Q: The target is archaeal ribonuclease P protein component 1.

Target sequence: MKRRDFMKQEFIGLNVEVIGSAHPGYRDISGIVVDETRNTLTIEVNGREKMIPKPGNDFQFTFQGKKIAIKGDEIRHRPEDRIKKCR

Starting binder: SEEEEEALLARVIEIAKKELEKLYKAGEEDQDIYNVVLRIFVKYFDPDDDSFAGYATRFLPAMPKALEKLKNQ

Here is the predicted structure of the unmutated complex.
Amino acid sequence: MKRRDFMKQEFIGLNVEVIGSAHPGYRDISGIVVDETRNTLTIEVNGREKMIPKPGNDFQFTFQGKKIAIKGDEIRHRPEDRIKKCR
Amino acid sequence: SEEEEEALLARVIEIAKKELEKLYKAGEEDQDIYNVVLRIFVKYFDPDDDSFAGYATRFLPAMPKALEKLKNQ
């Protein structure tokens, strides 16, 4: 899958890992995306929800068996707006 | 107004620092502390707003700084 096509996908329900962070409290968090806003992802980790800011964090999503690395600064849009801007 | 939002940000930072201190003394892990204090921040600043990132750039660094200060006491 092309990275451009992946960025058009809704992220809710995908496995995600924080693979890099400017903030030490976010490193190595992984789970399932349960919500998304313009500036945050909320993931479920062991039955608990953790909100992660998109700025300053790098994410690795698992989609259709493939791992896709995305910088949080590249996805600072609401899901509906992301589709319009990913050409 | 911008003045009201800047005053609100300063107040929210202080609220979050107090909660951070409480959580640290209770033995909470850093990840859980950062999760709680970010959730405090989003009660006051809408994560869907264009202005969120600008206020977050002042809020988010304050939390590791405050935590490191507590760890060095």

All structures and binding outcomes here come from a structure prediction model, not from measurement.

The first trial changes the binder by Asp32→Gln + Asn35→Asp. What happens?

A: It ranks higher and becomes the best design so far. Both positions lie in the binder's second helix. Asp32 forms a salt bridge with the target's Arg48, whereas Gln32 only grazes Arg48 and Lys50. Asn35 hydrogen-bonds to the target backbone at Glu49 and Met51, and Asp35 keeps just the Met51 bond. Elsewhere, binder Asp48 gains a salt bridge with target Arg78, and binder Gln31 loses its hydrogen bond to Lys50. These mixed changes do not clearly explain the gain.

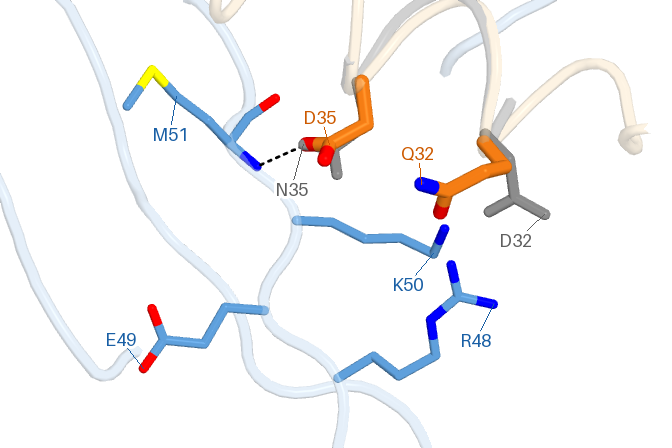
Asp32→Gln + Asn35→Asp, with old side chains gray, new ones orange, and target residues Arg48, Glu49, Lys50 and Met51 blue. The close-ups each come from a single predicted structure, whose polar contacts are dashed; a bond that most other predictions lack is treated as absent in the text.

Q: What does Tyr34→Thr do on top of that?

A: The design is more likely to bind, by the model, so Thr34 is carried forward too. In the second helix, the tyrosine rests against the target's Gly25, while threonine meets both Gly25 and Tyr26. That broader contact with the target helix may account for the improvement.

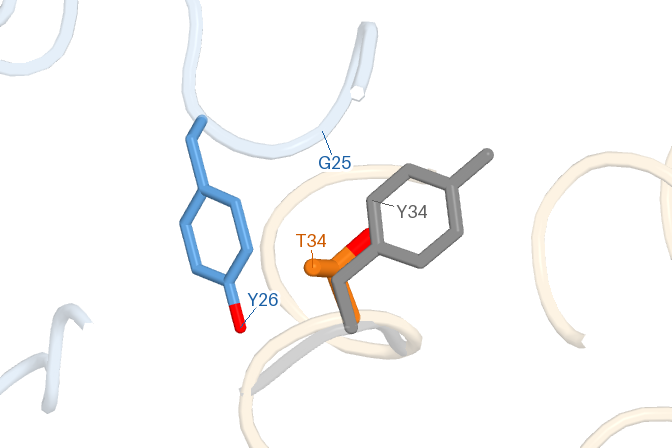
Tyr34→Thr beside the target's Gly25 and Tyr26.

Q: And Asp50→Glu, in the binder's loop?

A: It ranks about the same, and Asp50 stays. Aspartate makes a salt bridge with the target's Arg38, but the longer glutamate only brushes Arg38 and Arg76. Binder Ala53 also loses contact with target Pro55. The salt bridge seems dispensable, at least while a negative charge remains nearby.

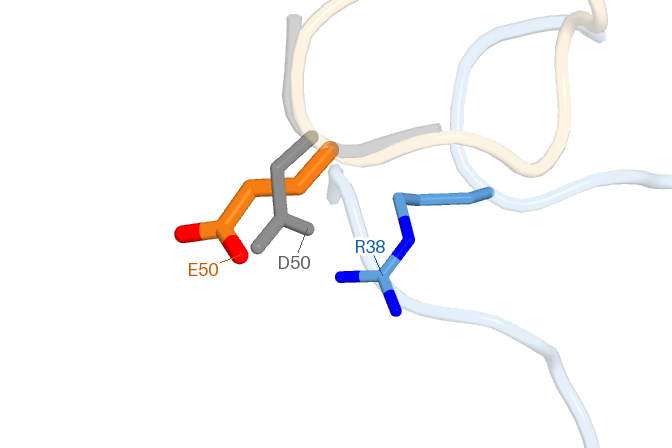
Asp50→Glu with the target's Arg38.

Q: How does Gln32→Trp fare?

A: It ranks far lower and is dropped. In the best design so far, Gln32 hydrogen-bonds to the target's Arg48. With tryptophan, the model cannot place the binder reliably, so there are no new contacts to read. A bulky ring may fit poorly at this polar spot.

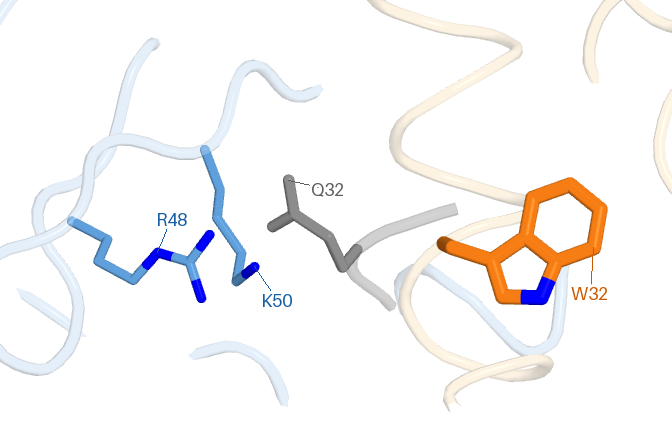
Gln32→Trp, laid onto the earlier design's pose, near target residues Arg48 and Lys50.

Q: What about Asp49→Asn + Phe52→Gln?

A: This pair is far less likely to bind, by the model, and is not kept. Beforehand, the backbone of loop residue Asp49 hydrogen-bonds to the target's Asn39, and Phe52 in the third helix lies against that same residue. The variant has no dependable predicted arrangement. Losing the aromatic surface, the loop's charge or both could be responsible.

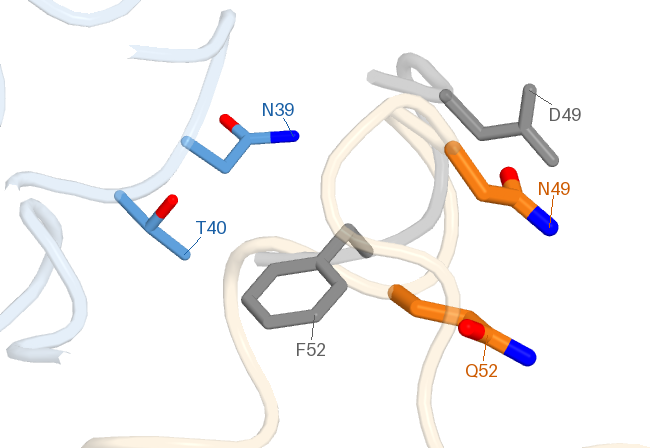
Asp49→Asn + Phe52→Gln around the target's Asn39 and Thr40.

Q: The next trial is Glu19→Asp + Leu60→Tyr. How does it compare?

A: It ranks far below the best design so far. Glu19, in the first helix, has no consistent contact with the target, while Leu60, in the third, sits against the target's His23 and Pro53. The variant's placement is uncertain. Crowding by the larger tyrosine is a plausible cause, though the trial does not separate the replacements.

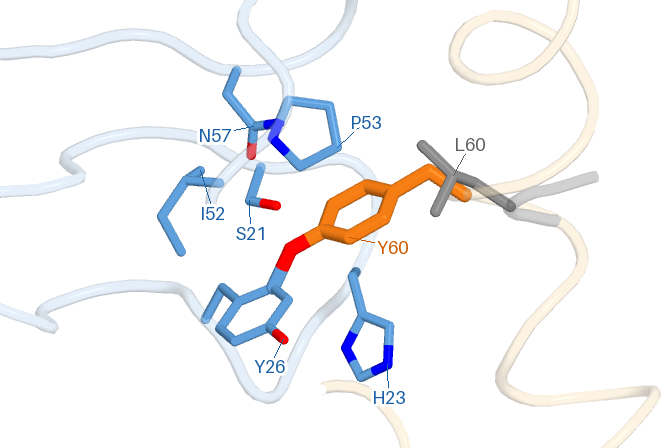
Leu60→Tyr among target residues including His23, Tyr26 and Pro53.

Q: What comes of Gln31→Glu + Val42→Tyr, both in the second helix?

A: Binding is far less likely, by the model, and neither is kept. Gln31 hydrogen-bonds to the backbone of the target's Arg27 and touches Ile29. Glu31 still touches Ile29 but trades that bond for a salt bridge with Lys50. Tyr42 retains valine's contact with target Met51, bonds to its backbone and reaches Thr40.

Other binder residues gain contacts too, including a salt bridge from Asp35 to target Lys50. However, the binder's Asp35 and Arg39 lose their bonds to the target backbone, and its Leu38 leaves Met51. The new contacts apparently fail to make up for the old.

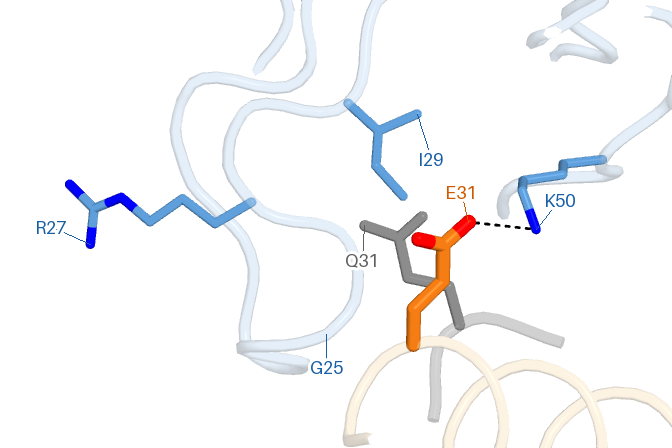
Gln31→Glu with the target's Gly25, Arg27, Ile29 and Lys50.

Q: And Gln32→Asp + Ala56→Val?

A: That ranks far lower and is set aside. Position 32 swaps its hydrogen bond to target Arg48 for a salt bridge with Lys50. In the third helix, Val56 reaches target Pro53, where alanine has no lasting contact. Meanwhile, binder Gln31 loses both Arg27 and Ile29, and binder Thr34 loses Gly25. Disturbing that part of the second helix may be the cost.

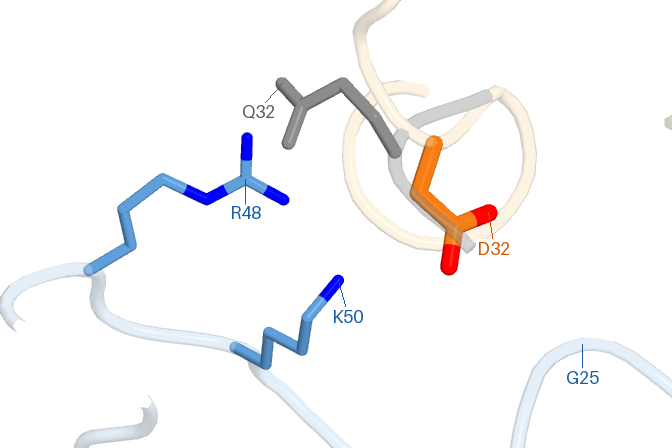
Gln32→Asp near the target's Gly25, Arg48 and Lys50.

Q: What does Gln31→Glu do alone?

A: By itself, it makes the design far less likely to bind, by the model, so Gln31 stays. Glutamate rests on the target's Gly25, giving up both the Arg27 backbone bond and the Ile29 contact. Glutamine's amide can donate a hydrogen bond to a backbone carbonyl, which a charged glutamate cannot. Since the two are nearly the same size, that chemical difference probably matters here.

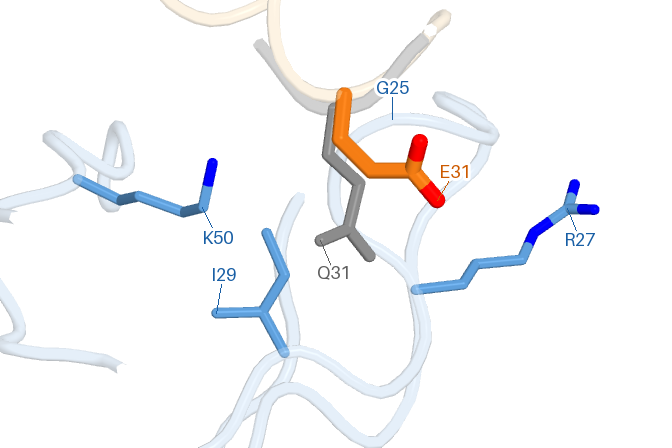
Gln31→Glu alongside target residues Gly25, Arg27, Ile29 and Lys50.

Q: How about Gln31→Leu + Pro61→Ser?

A: The pair ranks lower and is not adopted. Leu31 lies against the target's Ile29 and Lys50, but its nonpolar side chain cannot bond to Arg27. In the third helix, Pro61 rests on target His23, which serine only skims. Either loss could contribute.

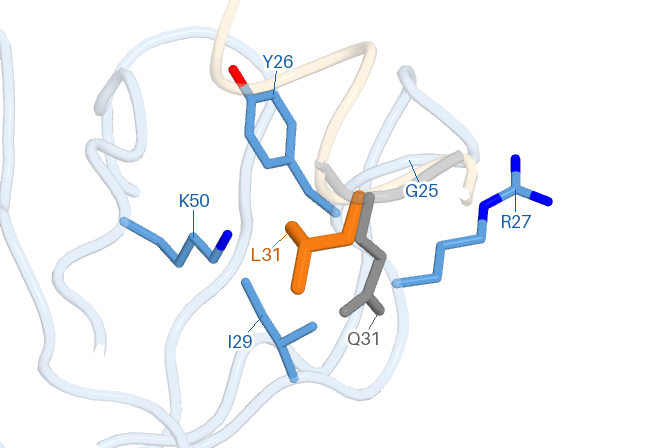
Gln31→Leu among target residues including Arg27, Ile29 and Lys50.

Q: What happens with Gln31→Tyr + Pro64→Glu?

A: It ranks far lower, so both are discarded. Tyr31 loses glutamine's contacts and finds no stable partner. In the third helix, Pro64 touches the target's Pro24, whereas Glu64 lies against His23 and hydrogen-bonds to it. Binder Asp30 gains a salt bridge with target Arg48, but the binder's Asp35, Arg39 and Val42 lose contacts with Glu49 or Met51. A loosened hold on that target strand may explain the drop.

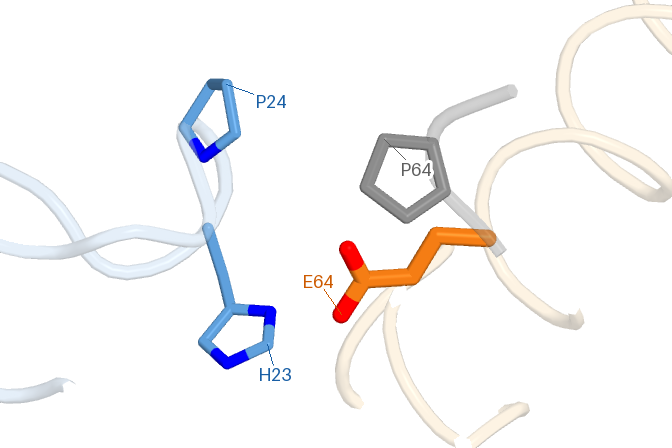
Pro64→Glu beside the target's His23 and Pro24.

Q: And with Pro61→Asp + Pro64→Gln?

A: The model makes this one more likely to bind, and it becomes the best design so far. Asp61 hydrogen-bonds to the target's His23, where proline simply rests against it. Gln64 preserves the contact with target Pro24, while binder Leu60 loses Pro53. The new bond may help, as may removing prolines, which interrupt a helix's backbone hydrogen bonding. Neither replacement can be credited alone.

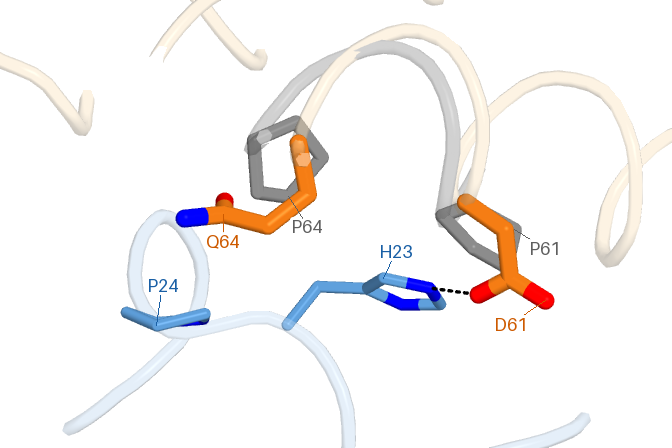
Pro61→Asp + Pro64→Gln with target residues His23 and Pro24.

Q: From there, what does Ala53→Met + Gln64→Leu do?

A: It ranks far lower and is dropped. In the third helix, Met53 touches the target's Pro55 and Arg76 just as alanine does, and Leu64 touches Pro24 just as glutamine does. The contacts do not explain this result.

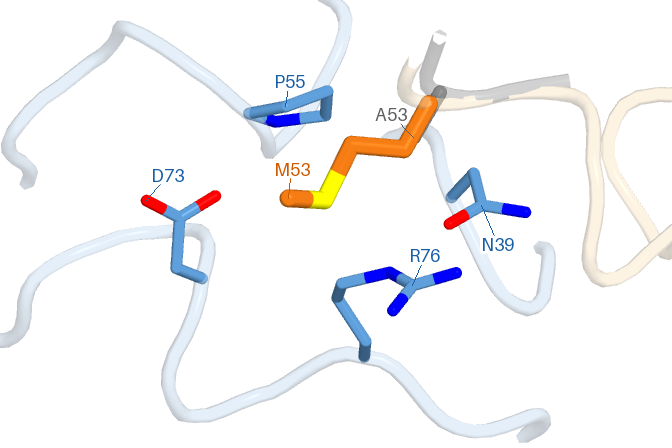
Ala53→Met among the target's Asn39, Pro55, Asp73 and Arg76.

Q: How does Asp35→Asn + Ala56→Ser compare?

A: It is about as likely to bind, by the model, and the best design so far stands. Like aspartate, Asn35 touches the target's Lys50 and bonds to the Met51 backbone, and it adds a bond to the Glu49 backbone. Ser56 makes slight contact with target Pro55, where alanine has no regular partner. Position 35 appears to accept either residue, so its negative charge is probably not essential.

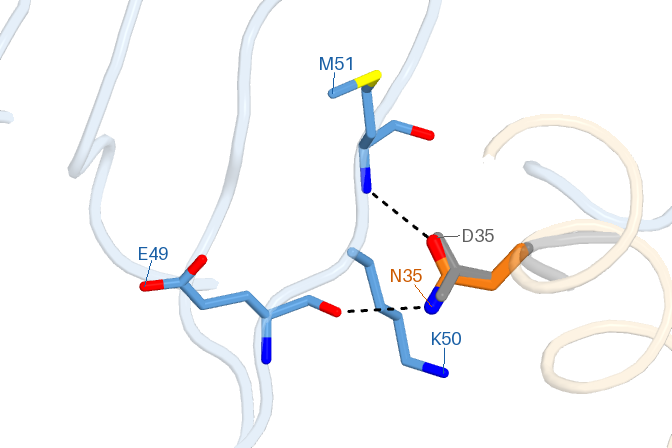
Asp35→Asn beside the target's Glu49, Lys50 and Met51.

Q: What about Gln31→Val + Leu38→Trp?

A: That variant ranks far lower and is not kept. Gln31 normally holds the target's Arg27 backbone and Ile29, and Leu38, also in the second helix, fits against Met51 and Pro53. After the replacements, no trustworthy placement emerges. Valine cannot supply glutamine's hydrogen bond, and tryptophan may be too large for leucine's nonpolar site.

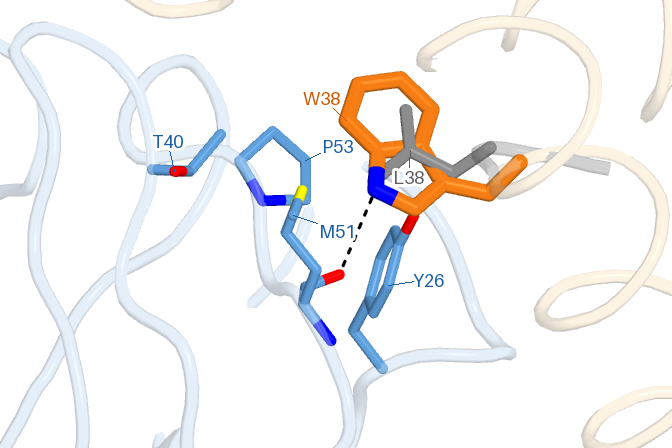
Leu38→Trp among target residues Tyr26, Thr40, Met51 and Pro53.

Q: What is the result of Asp48→Leu + Leu60→Ile?

A: By the model, binding is far less likely, and both are left behind. The binder's Asp48 hydrogen-bonds from the loop to the backbone of target Arg38, and Leu60 now lies against target His23 and Tyr26. The variant cannot be positioned with confidence. Leucine lacks aspartate's polar group, and isoleucine branches closer to the backbone than leucine, so either could spoil the fit.

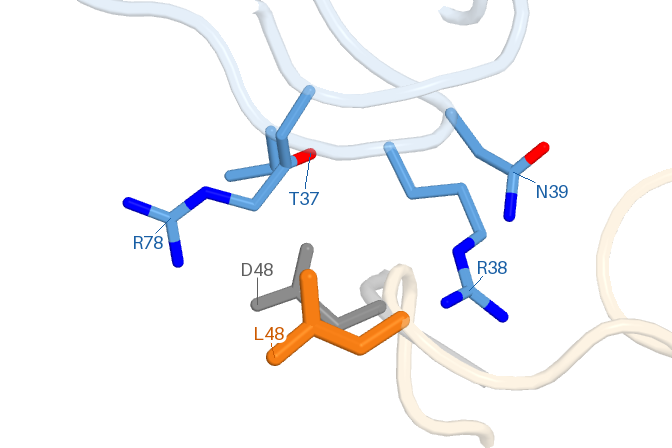
Asp48→Leu near the target's Thr37, Arg38, Asn39 and Arg78.

Q: And Thr34→Tyr, which restores the starting residue?

A: It ranks about level, so Thr34 stays. Tyrosine now touches the target's Gly25 and Tyr26, as threonine does, and also His23. Binder Leu60 regains target Pro53, and binder Gln64 reaches His23. Threonine's earlier advantage thus seems to depend on its surroundings, perhaps fading once tyrosine also reaches Tyr26.

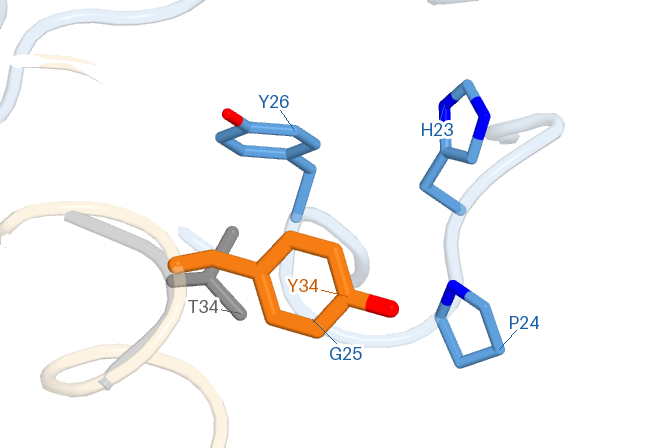
Thr34→Tyr with the target's His23, Pro24, Gly25 and Tyr26.

Q: Which design is best overall?

A: The one carrying Asp32→Gln + Tyr34→Thr + Asn35→Asp + Pro61→Asp + Pro64→Gln. It ranks far higher than the start, and its interface is predicted with confidence.

Final binder: SEEEEEALLARVIEIAKKELEKLYKAGEEDQQITDVVLRIFVKYFDPDDDSFAGYATRFLDAMQKALEKLKNQ

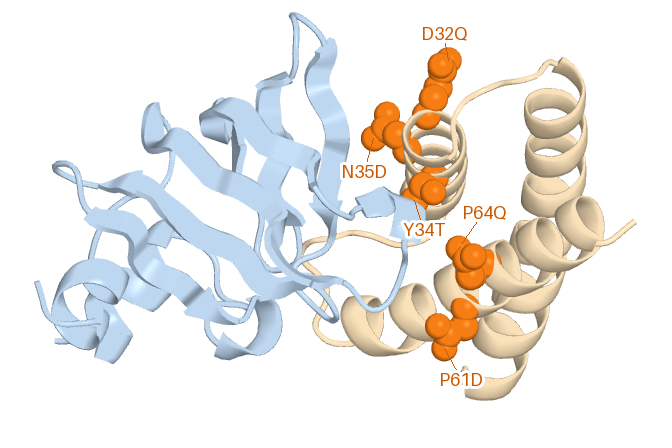
The whole final complex, with the target pale blue, the binder pale orange and side chains that differ from the start as orange spheres.

Q: What does this target want from a binder?

A: The predictions favor hydrogen bonds to the target's backbone, supported by moderately sized nonpolar side chains. In the binder's second helix, the clearest preference is glutamine at 31, bonding to target Arg27. Aspartate or asparagine at 35, together with Arg39, holds the target strand at Glu49 and Met51, while the binder's Leu38 and Val42 cover Met51. Glutamine suits position 32, and position 34 takes threonine or, in the final setting, tyrosine against target Gly25 and Tyr26.

In the loop, the favored design keeps Pro47, Asp48 and Asp49 against the target's Thr37 to Asn39, and position 50 tolerates either acidic residue. The third helix places Phe52 on target Asn39 and Thr40, a small Ala53 by Pro55 and Arg76, and Leu60 on His23 and Tyr26. Polar Asp61 and Gln64 are jointly favored over prolines.

The predictions argue against glutamate at 31 and tryptophan at 32. Larger side chains at 38, 42, 53 and 60, and the loss of Asp48 or Phe52, also look unfavorable, though that evidence comes only from paired replacements. Despite the target's many positive charges, the predictions do not favor adding a salt bridge at the expense of the second helix's bonds to the target backbone.